# An antibody Fv against an RsbRD N-terminal domain protein

The binder covers a surface made of a short loop and the helices around it, with a proline in the loop and charged side chains on either flank. The target is an RsbT co-antagonist protein RsbRD N-terminal domain-containing protein from Chlorobiaceae.

Target sequence: MSKTWERVIQENRKDILQRWHERGLGLFAEKMSAGTPVGEALADGMGMILDGFGDGGETCREGVNRLARILAVHPFRPSRSMSLFRELQTILFESASPGADRELCRERIEQITFDAFDSFMEHRELIYKLKVEESRSQMHMLLRRAGT

Starting Fv: VH: EVQLQESGPSLVKPSQTLSLTCSVTGDSFKRKHPSWIRKFPGNKLEYMGYISYSGSANYHPSLKSRISITRDTSKNQHYLQLSSVTTEDTATYYCANNNLTYWGEGTLVTVSA VL: DIVLTQSPATLSVTPGDSVSLSCRASQSVKYDLHWYQQKSHESPRLLIKYASELHSGIPSRFSGSGSGTDFTLSINSVETEDFGMYFCQQMKTANVTFGGGTKLEIK

In silico complex, binder last:
Amino acid sequence: MSKTWERVIQENRKDILQRWHERGLGLFAEKMSAGTPVGEALADGMGMILDGFGDGGETCREGVNRLARILAVHPFRPSRSMSLFRELQTILFESASPGADRELCRERIEQITFDAFDSFMEHRELIYKLKVEESRSQMHMLLRRAGT
Amino acid sequence: EVQLQESGPSLVKPSQTLSLTCSVTGDSFKRKHPSWIRKFPGNKLEYMGYISYSGSANYHPSLKSRISITRDTSKNQHYLQLSSVTTEDTATYYCANNNLTYWGEGTLVTVSA
Amino acid sequence: DIVLTQSPATLSVTPGDSVSLSCRASQSVKYDLHWYQQKSHESPRLLIKYASELHSGIPSRFSGSGSGTDFTLSINSVETEDFGMYFCQQMKTANVTFGGGTKLEIK
């Protein structure tokens, strides 16, 4: 990954994180405060993604997984959840000077978005398995009542 | 969002220094890295340069011997100085943010004896 | 410097026509090509960013396409408010450049 984007993030980290965090909090129907457990978890995961943006290593992947988990447990459409990563691209482009390799950033964001989608679906699949298990248990209870 | 406004003299004599101020208001994130652009008679646009977040300036090569872009972050103002002007520097001068999404109204500067 | 060549220099059309404006770069700018509109006595207005991305608040009759060296701005069903100058602009390099412009005028 280009050192240019690592420098853009390092020079603007507080502002980038604050802006991106605000967009993440905005996904919630009621105003979600930055100081809530969910708000702090979003900021932590976003920080990990920013810190690992250039190399796509374990730090970035863990941040992506944390965000995907938070997004998956809430009743957001998948497309709305994934749009959060496009908003990071917008914020990064607004932070960069002319001559920054914007195509490289776009490619990195695309990869992060695909990784987020995979992780999001893994978490949603687990949630659905638990709901199916609960529904099967309720059907057992209903069938016992009807037999009685 | 962001609002930018240029100010300074509309008439400058040849060999003098053209000095303009860009005042920026609105979203603090989007106010940081202004650029200067000028439009010549005949609708030719020329990017003049920008100042980076770190305070380093980058200038168009044809101007680098006579241009200075500086800032005062406490006043949210950015400054253009162009020395040794000629009639060929007559143009409308704009300031804009770093990705050229937000533009000032522009100010016509005429260089004439 | 990357030279951006716009054609045609002037395009005369009747409202309701669909038009395409061309911008060619002297070397690849990948997708870092942007389109602006400027009407008389106004500042440039961003229409399309990164070759094909419509800027917020811009009508959907505007669209952009292309990559590398050949780019097109399309206006589907021109409206009277669309007449004016159109510029392409690249910032692939720190030496940002603009095209010479295309004037869109009423026939």

Structures and binding changes alike come from a prediction model's assessment of each variant's interface, and none is measured. HC and LC mark the binder's heavy and light chains, numbered sequentially, and residues without either label belong to the target. Each step is compared with the parent sequence, the best design so far.

## CDR-H3, CDR-L3 and the CDR-H1 edge

Step 1 swaps HC asparagine 98 to arginine and LC alanine 94 to threonine. HC Asn98 hydrogen-bonds to the backbone of Glu94 and Ala96, while LC Ala94 grazes Pro98 and Gly99 in the target's loop. The variant ranks far worse, and the model cannot place it reliably. Either larger side chain might crowd the loop, but their effects cannot be separated.

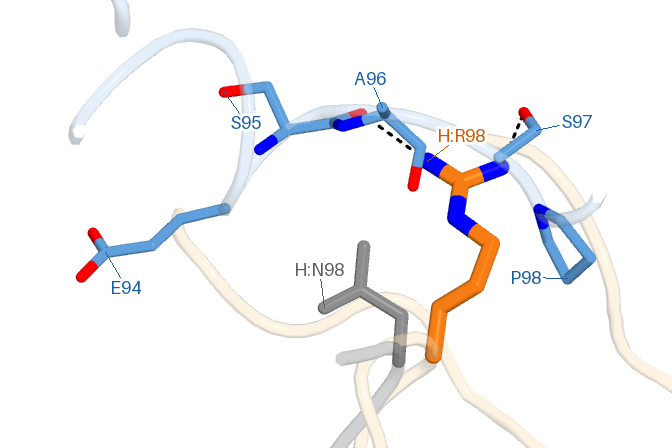
HC asparagine 98 to arginine beside Glu94 through Pro98, with the old side chain gray, the new one orange and the target's residues blue. Each close-up shows one of several predicted models, with close polar atoms joined by dashes; the text goes by what most predictions agree on, which may be fewer bonds.

Step 2 changes HC phenylalanine 29 to aspartate and HC asparagine 99 to valine. The phenylalanine rests against Asp15 and Ile91, and the asparagine just reaches Glu94. Predicted binding is about the same, so the parent sequence stays. HC Asp29 has no lasting contact, while HC Val99 lies against Glu94. Elsewhere, HC Tyr53 settles onto Asp15 and LC Tyr50 loses its hydrogen bond to Arg102. The gains and losses may cancel.

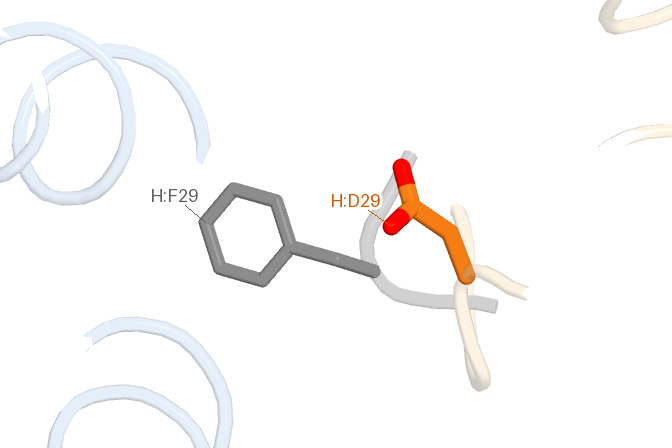
HC phenylalanine 29 to aspartate, with the old binder laid onto the new pose and no target residue near enough to draw.

In step 3, HC aspartate 27 to leucine and HC lysine 32 to isoleucine replace residues that form salt bridges with Arg19 and Asp15, respectively. The variant ranks level with the parent sequence and is not kept. Neither new side chain holds a contact. Those salt bridges may contribute little, as often happens where water competes for exposed charges.

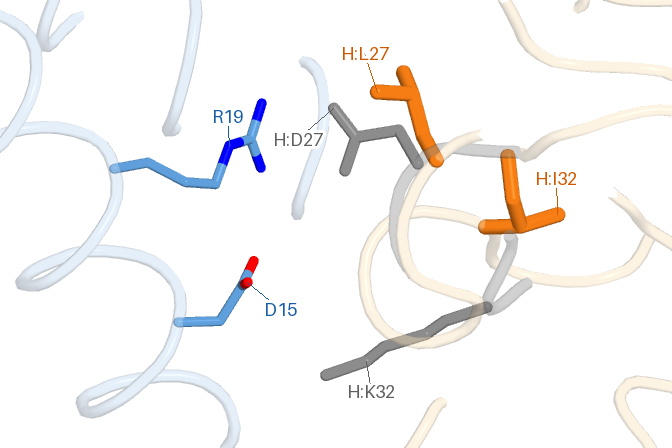
HC lysine 32 to isoleucine and HC aspartate 27 to leucine, with Asp15 and Arg19.

Step 4 pairs HC asparagine 98 to arginine with LC alanine 94 to leucine, again replacing the hydrogen-bond partner of Glu94 and Ala96 and the methyl group near Pro98 and Gly99. The pair is predicted to impair binding severely, and no dependable complex emerges. Crowding is again plausible, but because LC position 94 also changes, the arginine cannot be singled out.

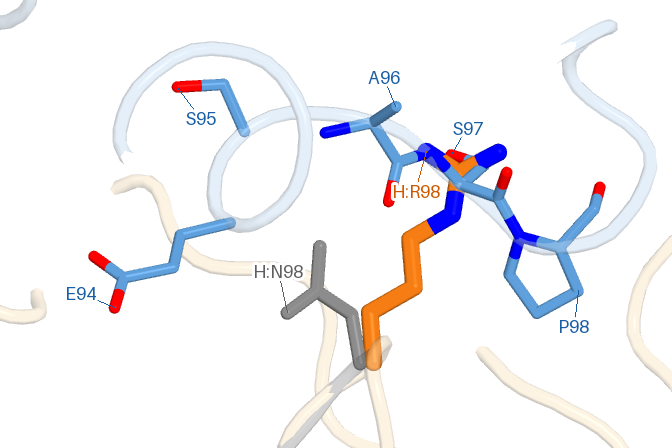
HC asparagine 98 to arginine, laid onto the parent sequence's pose beside Glu94 through Pro98.

Step 5 makes one swap, LC alanine 94 to glycine, removing the methyl group that brushes Pro98 and Gly99. It ranks far worse, leaving the binder's placement uncertain. So faint a contact does not explain the loss, though glycine may make CDR-L3 too flexible. This sensitivity suggests that threonine and leucine here could have contributed to the earlier losses.

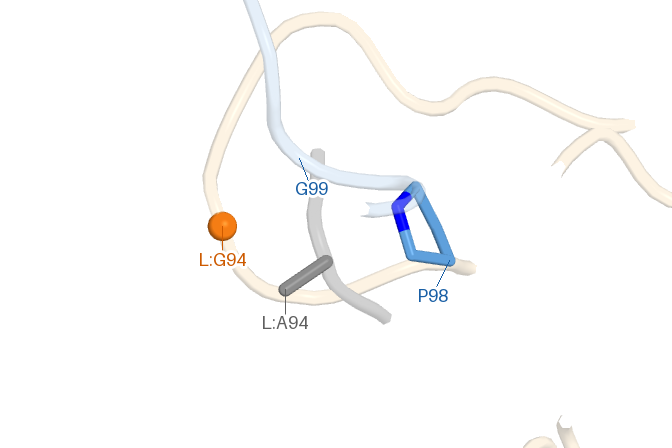
LC alanine 94 to glycine, next to Pro98 and Gly99.

## The helices flanking the target's loop

Step 6 combines HC phenylalanine 29 to tyrosine with LC aspartate 32 to arginine. The old ring sits against Asp15 and Ile91, and the aspartate lies at the fringe of Arg102. Predicted binding falls sharply, with no trustworthy structure to inspect. Reversing the charge beside Arg102 could cause repulsion, although this step alone cannot assign the blame.

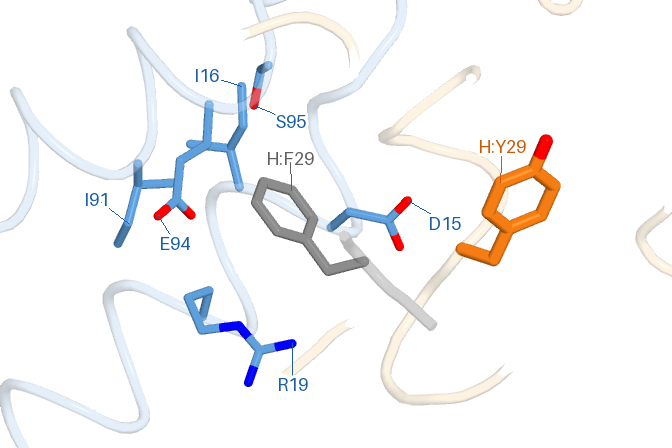
HC phenylalanine 29 to tyrosine, laid onto the parent sequence's pose near Asp15, Arg19 and Ile91.

Step 7 takes HC phenylalanine 29 to tyrosine by itself, adding a hydroxyl to the ring that meets Asp15 and Ile91. The ranking is essentially unchanged, and the parent sequence stays. HC Tyr29 keeps no stable contact, so that packing appears dispensable. By inference, LC Arg32 is the likelier cause of the loss in step 6.

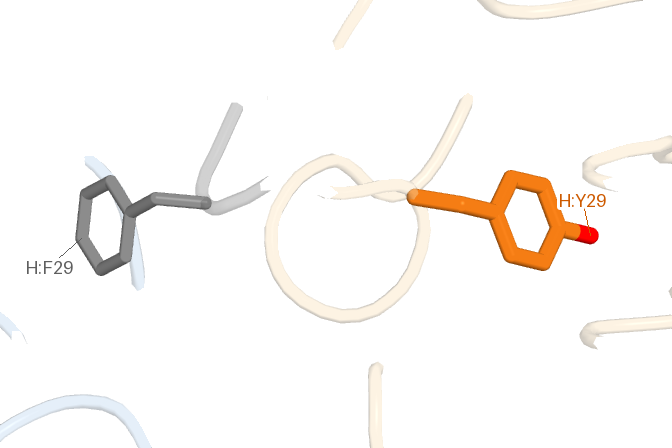
HC phenylalanine 29 to tyrosine, with the old binder laid onto the new pose and no target residue within drawing range.

In step 8, HC asparagine 99 to histidine alters a residue that only skims Glu94. The variant ranks far worse, and the model finds no convincing way to dock it. Since valine is tolerated here in step 2, the trouble may be the size or shape of the histidine ring.

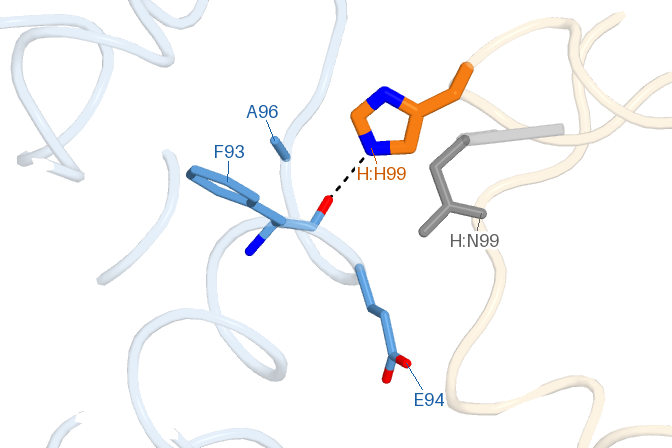
HC asparagine 99 to histidine, with Phe93, Glu94 and Ala96.

## Around Pro98 and Arg102

Step 9 swaps LC methionine 91 to aspartate in CDR-L3. The methionine's backbone hydrogen-bonds to the backbone of Gly99. The swap is predicted to improve binding greatly, and this variant becomes the parent sequence. LC Asp91 keeps that bond, lies against Pro98, and engages Arg102 through both a backbone hydrogen bond and a salt bridge. A short carboxylate suits arginine's positive guanidinium group, and that pairing probably drives the gain.

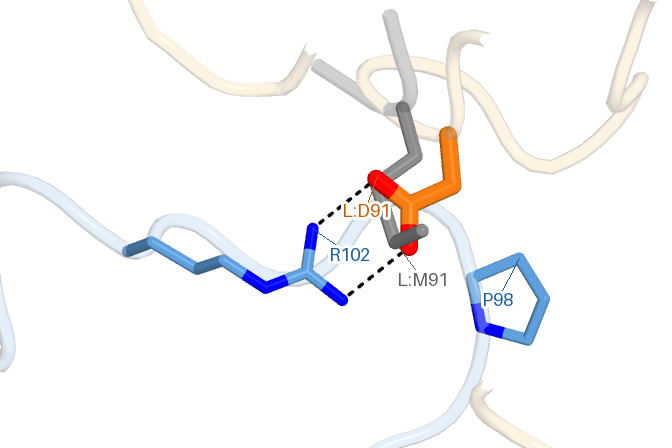
LC methionine 91 to aspartate, with Pro98 and Arg102.

Step 10 brings HC tyrosine 53 to alanine together with HC asparagine 98 to isoleucine. The tyrosine leans on Glu11 and Asn12, and the asparagine bonds to the backbone of Glu94 and Ala96. The variant ranks better, so both swaps join LC Asp91 in the parent sequence. HC Ala53 hardly reaches its old neighbours, while HC Ile98 nestles against Ser97 and Pro98. Nonpolar packing on the proline may be worth more than the lost hydrogen bonds, but removing the tyrosine could also help.

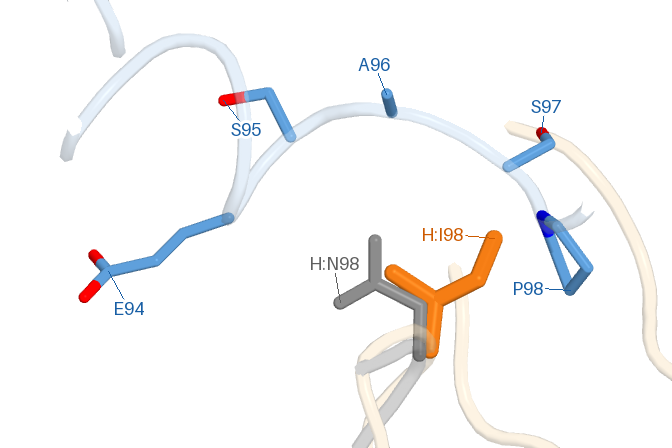
HC asparagine 98 to isoleucine, beside Glu94 through Pro98.

Step 11 changes LC aspartate 32 to tyrosine. In the current parent sequence, this aspartate presses against Arg102 and forms a salt bridge with it. Predicted binding is much weaker, and the complex cannot be modelled with confidence. Lost negative charge, added bulk or both may be responsible, which also fits the arginine in step 6.

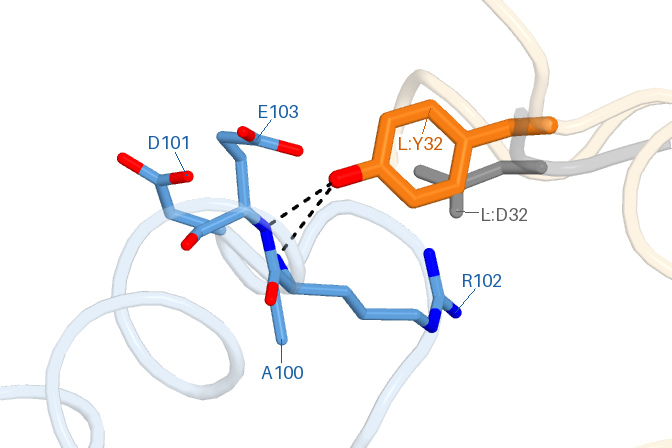
LC aspartate 32 to tyrosine, near Ala100, Asp101, Arg102 and Glu103.

## The helical rim on both sides

In step 12, HC phenylalanine 29 to valine shrinks a side chain that now rests on Asp15. The variant ranks about the same and is set aside. HC Val29 makes only glancing contact with Asp15 and Arg19. Together with the aspartate and tyrosine variants, this suggests that little depends on this position.

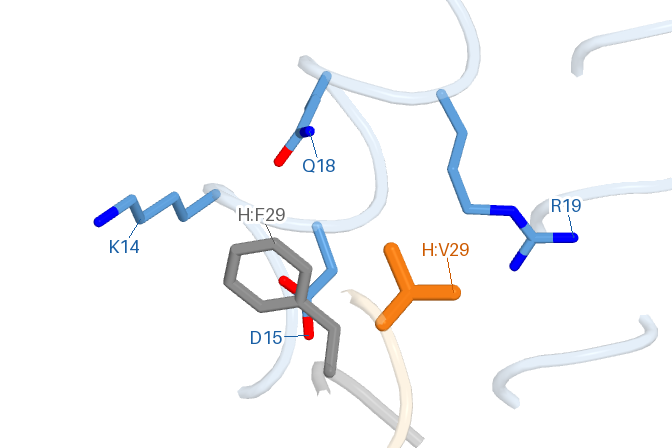
HC phenylalanine 29 to valine, with Lys14, Asp15, Gln18 and Arg19.

Step 13 joins HC asparagine 99 to glutamine with LC aspartate 32 to tyrosine. The asparagine now sits against Glu94, and the aspartate pairs with Arg102. The swaps are predicted to impair binding heavily, and yield no reliable arrangement. The tyrosine alone causes a large loss in step 11, so the glutamine's effect remains unknown.

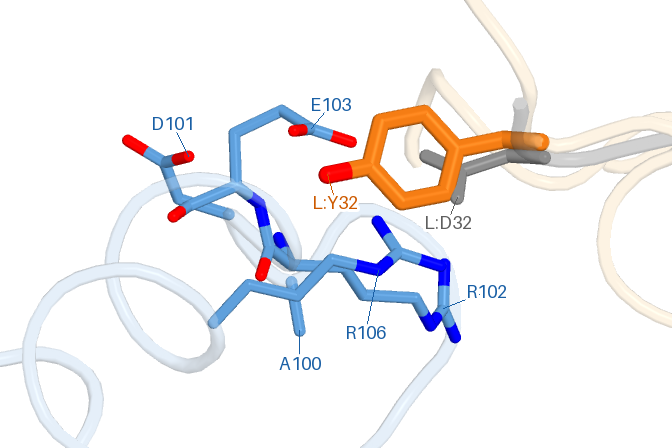
LC aspartate 32 to tyrosine, laid onto the parent sequence's pose near Arg102, Glu103 and Arg106.

Step 14 swaps HC serine 52 to aspartate and LC tyrosine 31 to arginine. The serine has no persistent contact, and the tyrosine lightly brushes Glu103 and Arg106. This variant ranks better, and both swaps are kept. HC Asp52 forms a salt bridge with Lys3, while LC Arg31 forms one with Glu103 and lies along Arg106. Each also approaches a like charge, Glu11 and Arg106 respectively. Attraction seems to outweigh repulsion overall, though neither swap can be credited alone.

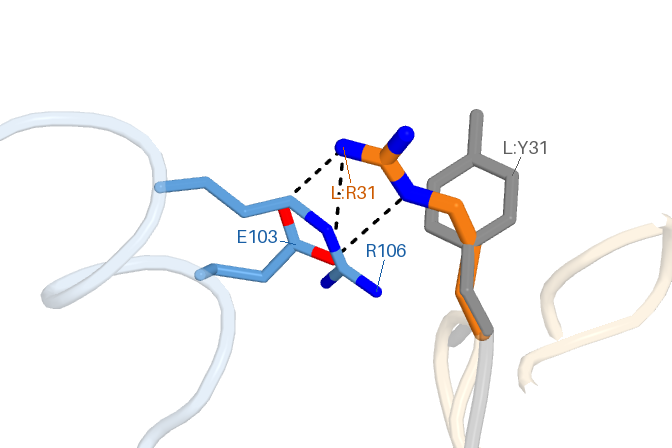
LC tyrosine 31 to arginine, with Glu103 and Arg106.

## The whole interface

The best design comes from step 14 and carries HC Asp52, HC Ala53, HC Ile98, LC Arg31 and LC Asp91. It ranks far better than the start, and its interface is predicted with confidence.

Final Fv: VH: EVQLQESGPSLVKPSQTLSLTCSVTGDSFKRKHPSWIRKFPGNKLEYMGYIDASGSANYHPSLKSRISITRDTSKNQHYLQLSSVTTEDTATYYCANINLTYWGEGTLVTVSA VL: DIVLTQSPATLSVTPGDSVSLSCRASQSVKRDLHWYQQKSHESPRLLIKYASELHSGIPSRFSGSGSGTDFTLSINSVETEDFGMYFCQQDKTANVTFGGGTKLEIK

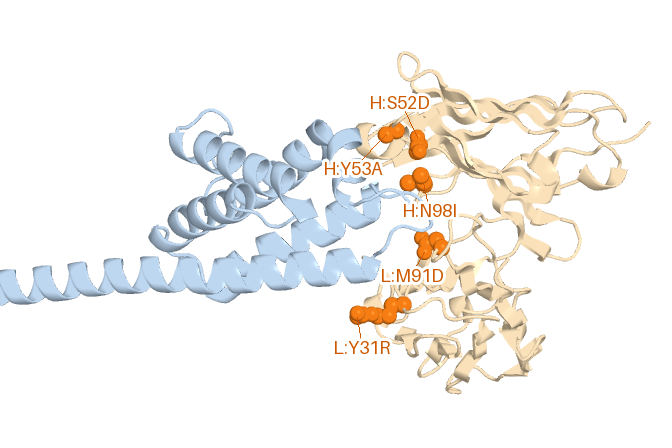
The final complex, with the target pale blue, the binder pale orange and side chains that differ from the start as orange spheres.

The predictions favor a binder centred on Pro98 and Arg102. Short acidic side chains at LC positions 91 and 32 pair with Arg102, and both have support from single swaps. LC Tyr50 adds an aromatic ring against Phe93 and Arg102, while HC Ile98, HC Tyr50 and LC Val96 give Pro98 nonpolar surfaces to rest on, although those tyrosines and the valine are never varied. At the rim, the predictions favor a positive LC position 31 facing Glu103 and a negative HC position 52 facing Lys3. That support comes from paired swaps, as does the support for HC Ile98 with HC Ala53.

The predictions argue against bulky neutral or positive residues at LC position 32, histidine at HC position 99, and replacing LC Ala94, most clearly with glycine. Arginine at HC position 98 is suspect but never isolated. HC positions 27, 29 and 32 appear tolerant, giving up packing or salt bridges with little change in predicted binding.